Client: A leucine sits on a strand amid this site on the DUF5666 domain-containing protein, and a minibinder lies across it.

The target is: MASAPKAFYRAALPTALTAVYTVPAAGQAVITNIVATNSATTSASVTVRLGGVPLLANVGIAPHGVLTLDVRQVLNAGDKIEVQGNAAQALTHISGVEVS

The starting binder is: SNRRLRLPEGQPALPTVEIEADSGEIRTAIFYRNLDGDLNASILSENSAEVVDVDPDAEVDDIVLEDSDGNTWTVLDGSALPPDDQ

The predicted pose of the binder on its target:
């Protein structure tokens, strides 16, 4: 059994709900931190689903604002991280640990 | 006094607090405003979550969350939430 830090996502959020990571077979992951930044002049939206359930649902970030969240959410083999934003395309980091 | 939950514009850290069911079960809740301006909370367990509406007129010490199973949850320490009258 090994564990390693992992950046599960580091990009602008797509406008359609998109799976960006799937936990490998016989593995687990723990999501520990989410940061999203909105460099646009309009409000950004952040949606994050873990294992098919919403962790964050359409959370608003003001223009030039930032969202941060510390959590400890477990993902089991086959679970997905799904993300969605809006036209502001907030730059989003999802970090944690992958266990194998 | 009027101690409603205040989520200031552009806040960097989402408020997270412990909530307690009548059974004594403890979970974490994340509070935020959605893009439409509605006040929501995500009720967490270790590997699951549920998004619920939050009464915008409730004072921080009186917040009650109801999940889809009809269970009610209360905030353990409302002083950990940013009140309107600060």
């Amino acid at each position: 059994m090994a564990s390693a830090p992992k950046a599960f996502y580091r990009a602008a959020l797509p406008t359609a709900l998109t799976a960006v990571y799937t936990v490998p077979a016989a593995g687990q992951a723990v999501i520990t931190n989410i940061v999203a930044t909105n460099s646009a002049t309009t409000s950004a939206s952040v949606t994050v689903r873990l294992g098919g359930v919403p962790l964050l649902a359409n959370v608003g970030i003001a223009p030039h604002g930032v969202l941060t969240l510390d959590v400890r959410q477990v993902l089991n083999a086959g679970d997905k991280i799904e993300v969605q934003g809006n036209a502001a395309q907030a730059l989003t980091h999802i970090s944690g640990v992958e266990v194998s | 006094s009027n101690r409603r939950l205040r989520l200031p514009e552009g806040q960097p850290a989402l408020p997270t607090v412990e909530i307690e069911a009548d059974s004594g079960e403890i979970r974490t809740a994340i509070f935020y405003r959605n893009l439409d301006g509605d006040l929501n909370a995500s009720i967490l367990s270790e590997n699951s979550a549920e998004v619920v509406d939050v009464d915008p007129d409730a004072e921080v010490d009186d917040i009650v969350l109801e999940d889809s199973d009809g269970n009610t949850w209360t905030v353990l320490d409302g002083s950990a939430l940013p009140p309107d009258d600060q």

Consultant: That leucine is target L55. All structures and effects on binding here are computed, with nothing measured in an experiment. Each variant carries substitutions in the binder and is compared with the reference, the best design so far.

Client: What about A13G with E59Y? A13 grazes target T68, and E59 has no stable contact.

Consultant: Predicted binding is about the same, so neither is kept. Glycine still grazes T68, and tyrosine finds no steady partner.

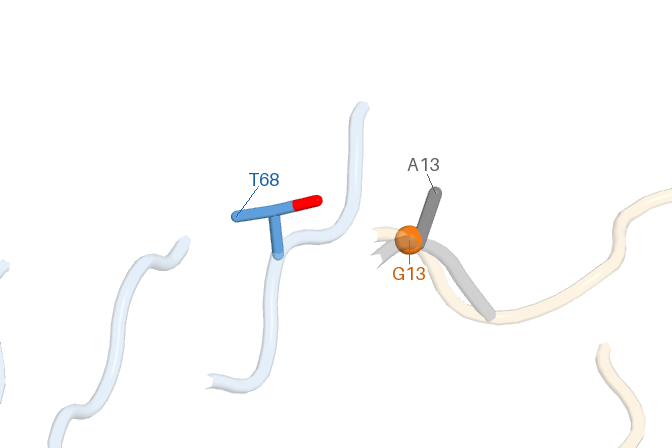
Binder A13G beside target T68, with the old side chain gray, the new one orange and target residues blue. These views use one predicted model apiece and draw its polar contacts as dashes; only those that persist from model to model count as bonds in the text.

Client: And Q11G with N34D? Q11 brushes target V66 and L67, while N34 rests against target N58.

Consultant: The pair is computed to be neutral, and the reference stays. Glycine brushes only V66, and aspartate, similar in shape to asparagine, still meets N58.

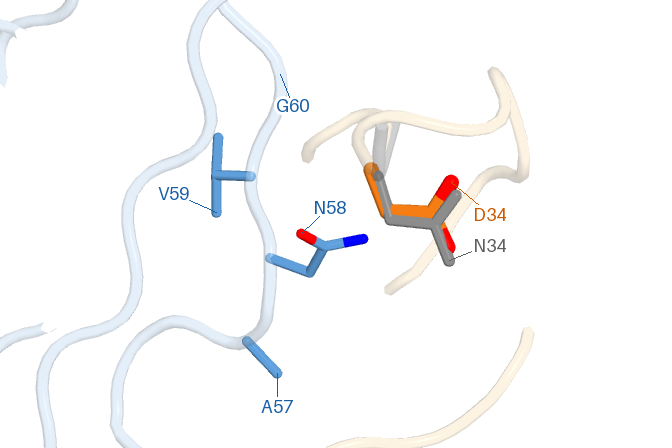
N34D near target A57, N58, V59 and G60.

Client: E46H with A49Y? E46 lightly touches target Q73 and V74, and A49 skims target V53, P54 and L55.

Consultant: This variant is a poorer predicted binder and is dropped. It has no reliable placement on the target, so contacts cannot say which substitution is responsible.

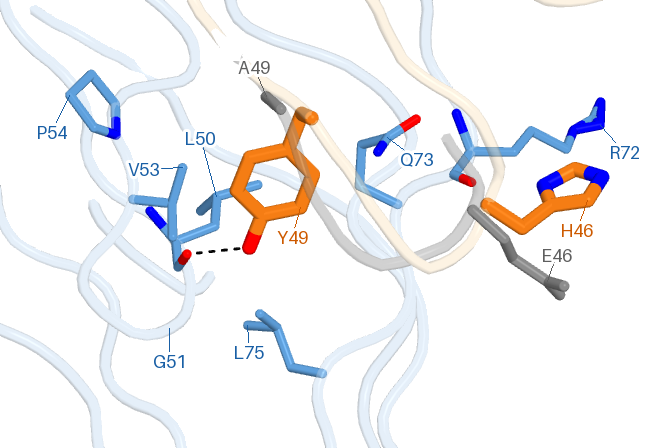
A49Y and E46H near target L50, V53, R72 and Q73.

Client: I30N with L44E? Both original residues lie against target L55, and I30 also meets target L69.

Consultant: That is computed to be strongly unfavorable, with no dependable bound structure. Polar and charged groups probably make poor cover for these leucines.

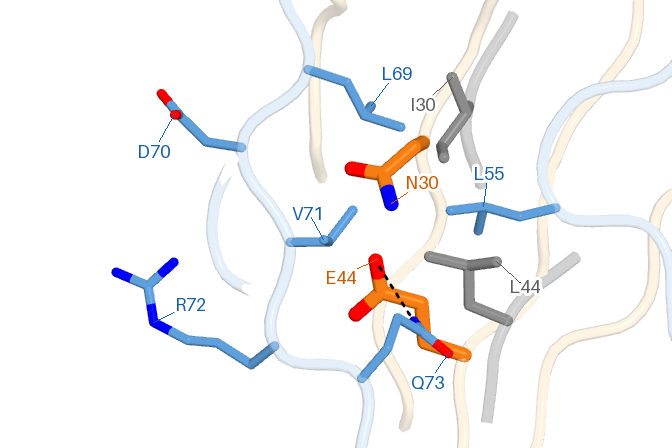
I30N and L44E near target L55, L69 and Q73.

Client: L35Y with E50L? L35 contacts target S43 and S45 and pairs backbones with target N58. E50 has no lasting contact.

Consultant: Predicted affinity hardly moves, so the reference stands. Tyrosine keeps those contacts and adds target A44, but binder N34 loses its packing against N58. The new leucine stays unengaged.

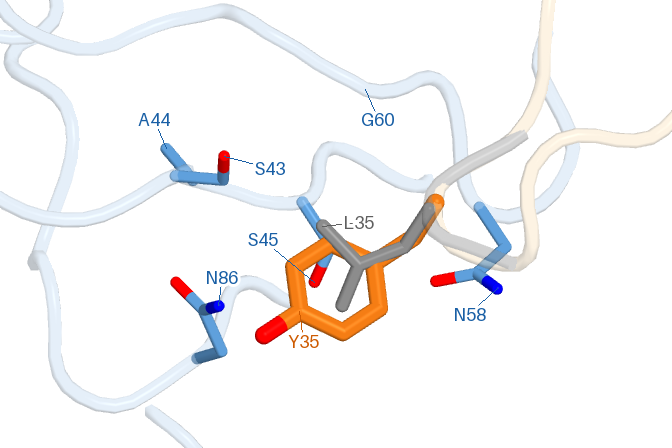
L35Y near target S43, A44, S45 and N58.

Client: What if E46H comes with V51A? E46 skims target Q73 and V74, and V51 sits against target P54 and A57.

Consultant: The variant is predicted to bind far more weakly, and its position is uncertain. Trimming valine may remove useful nonpolar packing, though the histidine could contribute.

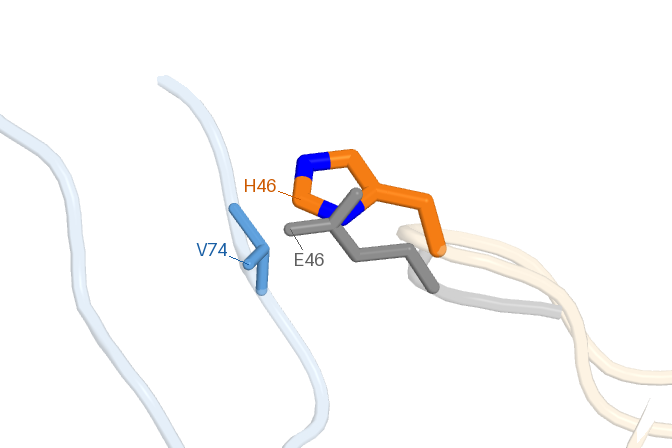
E46H beside target V74.

Client: P12A with R33K? Their backbones hydrogen-bond to target T68 and G60, respectively.

Consultant: This one is predicted to bind more tightly and becomes the reference. A12 bonds to the backbones of both target V66 and T68, while K33 retains G60. Replacing proline frees a backbone NH, which may help, but neither substitution is seen alone.

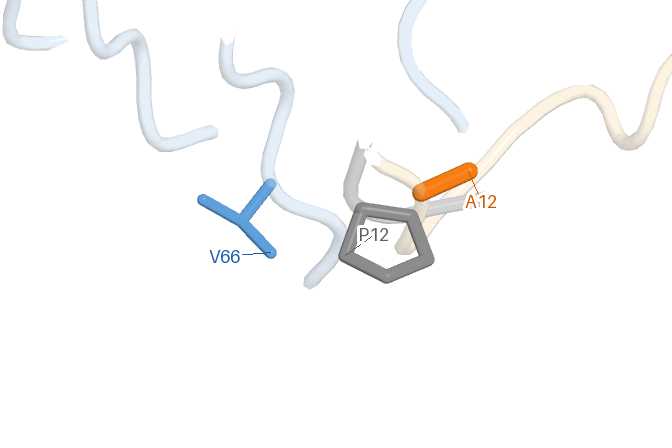
P12A beside target V66.

Client: L44Q with S48N? L44 now only brushes target L55, V71 and Q73, and S48 grazes target V53 and Q73.

Consultant: The pair is computed to be unfavorable and is discarded. Glutamine hydrogen-bonds to Q73 and asparagine keeps the same light contacts, but binder I30 leaves L55, while binder Y32 gains packing against target A57. The new bond may not repay putting a polar group beside nonpolar surface.

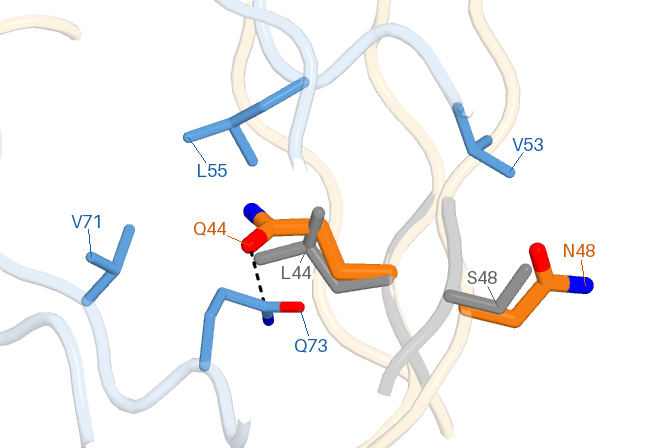
L44Q and S48N near target V53, L55, V71 and Q73.

Client: L14P with A49W? L14 contacts target L67 and L69 and pairs backbones with target T68. A49 just reaches target V53, P54 and L55.

Consultant: The result is a better predicted binder, and both carry forward. Tryptophan spreads over target L50, V53, L55, Q73 and L75, hydrogen-bonding to the backbones of L50 and V53. Proline keeps only L67, and binder I30 loses L55. Covering that largely hydrophobic patch plausibly outweighs the losses, though the substitutions are not separated.

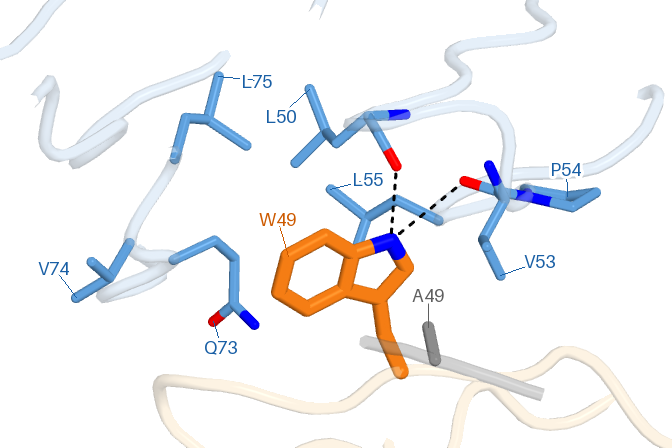
A49W among target L50, V53, L55, Q73 and L75.

Client: G10L with Y32I? G10 grazes target A62. Y32 lies against target L56 and V59 and hydrogen-bonds to the backbone of target A57.

Consultant: Binding is predicted to be much weaker. Leucine packs against A62, but isoleucine retains only V59, and binder K33 loses its bond to target G60. Tyrosine's reach and hydroxyl may help hold this strand in place.

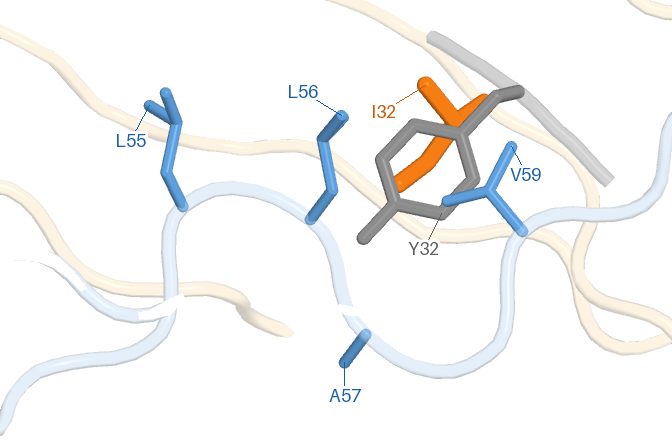
Y32I near target L56, A57 and V59.

Client: I30M with N34D? I30 touches target L69, and N34 touches target N58.

Consultant: Together they are computed to be highly unfavorable, leaving no trustworthy complex. The contacts do not explain it, especially as N34D is tolerated in an earlier variant.

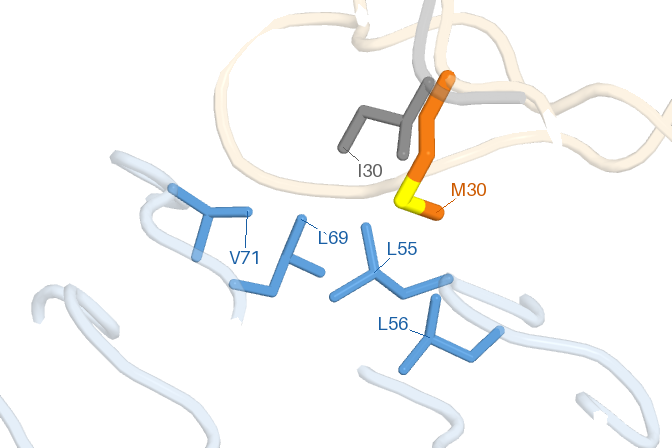
I30M, overlaid on the earlier design's pose, near target L55 and L69.

Client: S45N with V51E? S45 makes a backbone hydrogen bond with target Q73, and V51 covers target P54 and A57.

Consultant: This is a far poorer predicted binder, with no well-defined placement. A charge probably suits that nonpolar spot badly. Both variants that replace V51 suffer, although each has a second substitution.

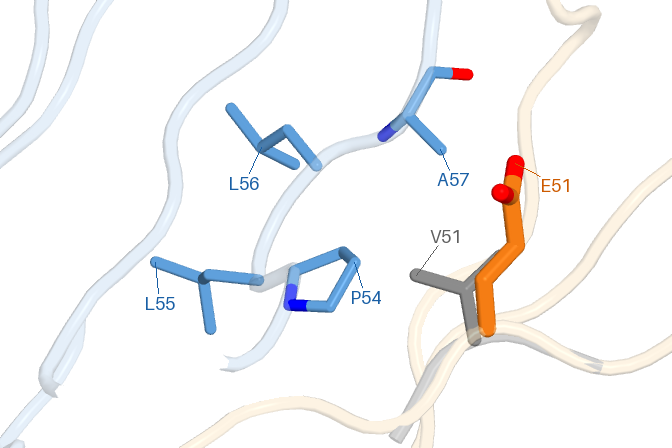
V51E, overlaid on the earlier design's pose, near target P54 and A57.

Client: I19V with S42T? I19 has no persistent contact, and S42 hydrogen-bonds to the backbone of target L55.

Consultant: The pair is computed to be favorable and joins the reference. Threonine keeps the bond and also packs against L55, while V19 remains unengaged. Binder L35 gains target S45, and binder L44 loses target Q73. Threonine's extra methyl is the likely help, though an indirect effect of valine is possible.

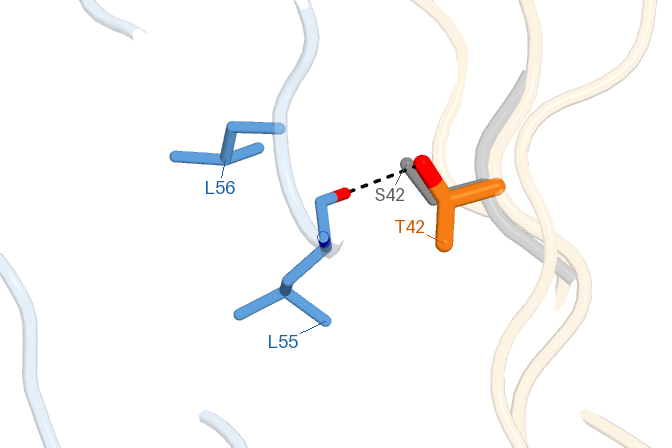
S42T beside target L55 and L56.

Client: I30M with L35V? I30 meets target L69, and L35 meets target S43, S45 and the N58 backbone.

Consultant: Predicted binding is essentially unchanged, so neither is adopted. Methionine reaches target L55 as well as L69. Valine keeps the backbone bond and packs against S45 and N58, while binder Y32 loses its bond to target A57. Methionine can evidently fit in this setting.

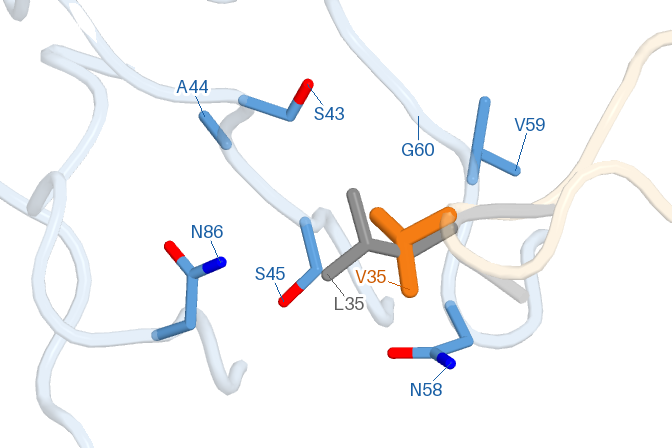
L35V near target S43, S45 and N58.

Client: K33R with N34S? K33 pairs backbones with target G60, and N34 leans on target N58.

Consultant: The computed effect is negligible, and the reference holds. Both contacts persist, and binder D36 gains a hydrogen bond to N58. Position 33 binds through its backbone, which probably explains why either basic residue serves.

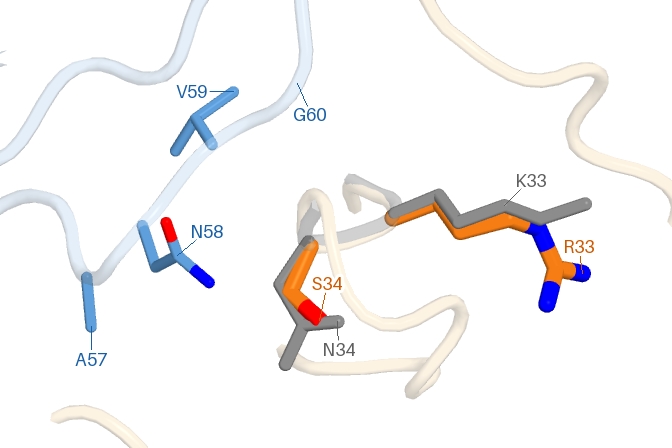
N34S and K33R near target N58 and G60.

Client: T42F with W49T? T42 bonds to and packs against target L55, and W49 covers the patch around target L50, V53 and L75.

Consultant: This variant is predicted to bind much more weakly and cannot be placed reliably. Threonine presumably cannot span the patch, while phenylalanine adds bulk and lacks a hydroxyl. Either could be responsible.

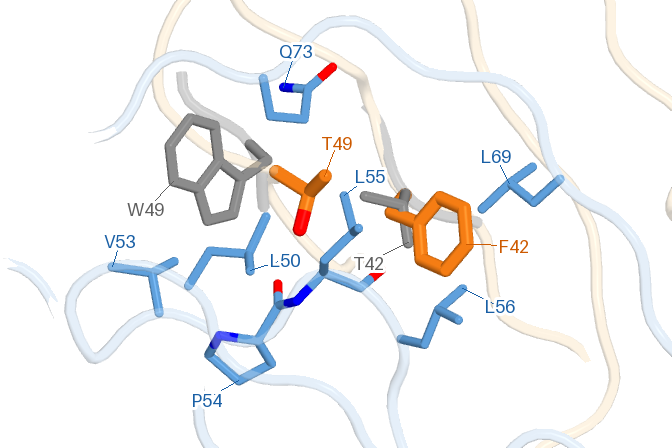
W49T and T42F, overlaid on the earlier design's pose, near target L50, V53 and L55.

Client: I30R with Y32A? I30 rests on target L69, while Y32 touches target V59 and bonds to the backbone of target A57.

Consultant: The combination is computed to be very unfavorable, with no credible bound arrangement. Likely causes are a charge beside leucine and the missing tyrosine ring and hydroxyl.

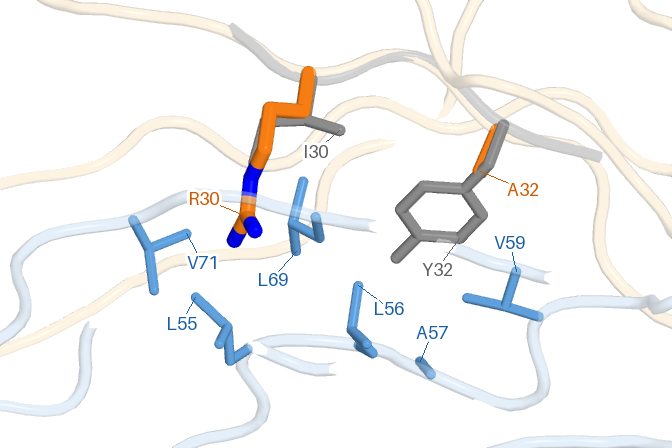
I30R and Y32A, overlaid on the earlier design's pose, near target A57, V59 and L69.

Client: Which design is best overall?

Consultant: The one carrying P12A, L14P, I19V, R33K, S42T and A49W. It is a far better predicted binder than the start, with a confidently modelled interface.

Its sequence is: SNRRLRLPEGQAAPPTVEVEADSGEIRTAIFYKNLDGDLNATILSENSWEVVDVDPDAEVDDIVLEDSDGNTWTVLDGSALPPDDQ

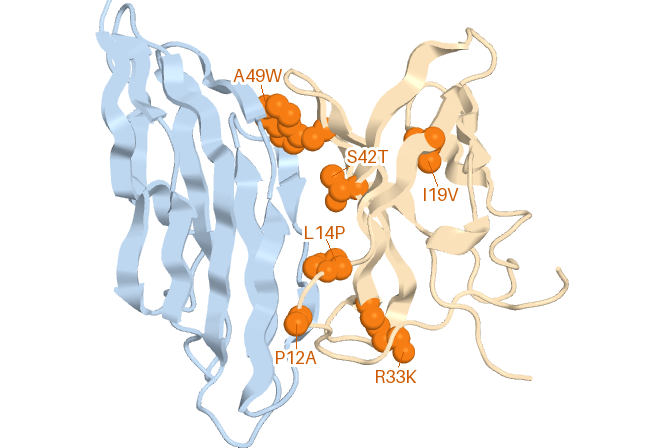
The final complex, with the target pale blue, the binder pale orange and side chains that differ from the start as orange spheres.

Client: What does this target want from a binder?

Consultant: The predictions favor backbone hydrogen bonds combined with nonpolar cover around target L55. Binder positions 12, 33, 35 and 46 pair with the backbones of target T68, G60, N58 and V74, respectively, and positions 33 to 35 can accept different side chains.

On the binder, they favor tryptophan at 49 for the hydrophobic patch, threonine at 42 to both bond and pack, tyrosine at 32, and nonpolar residues at 30, 44 and 51. They disfavor polar or charged replacements at those three positions, smaller residues at 32, 49 or 51, and possibly histidine at 46 or bulk at 42. Because the substitutions come in pairs, each single-position preference remains an inference.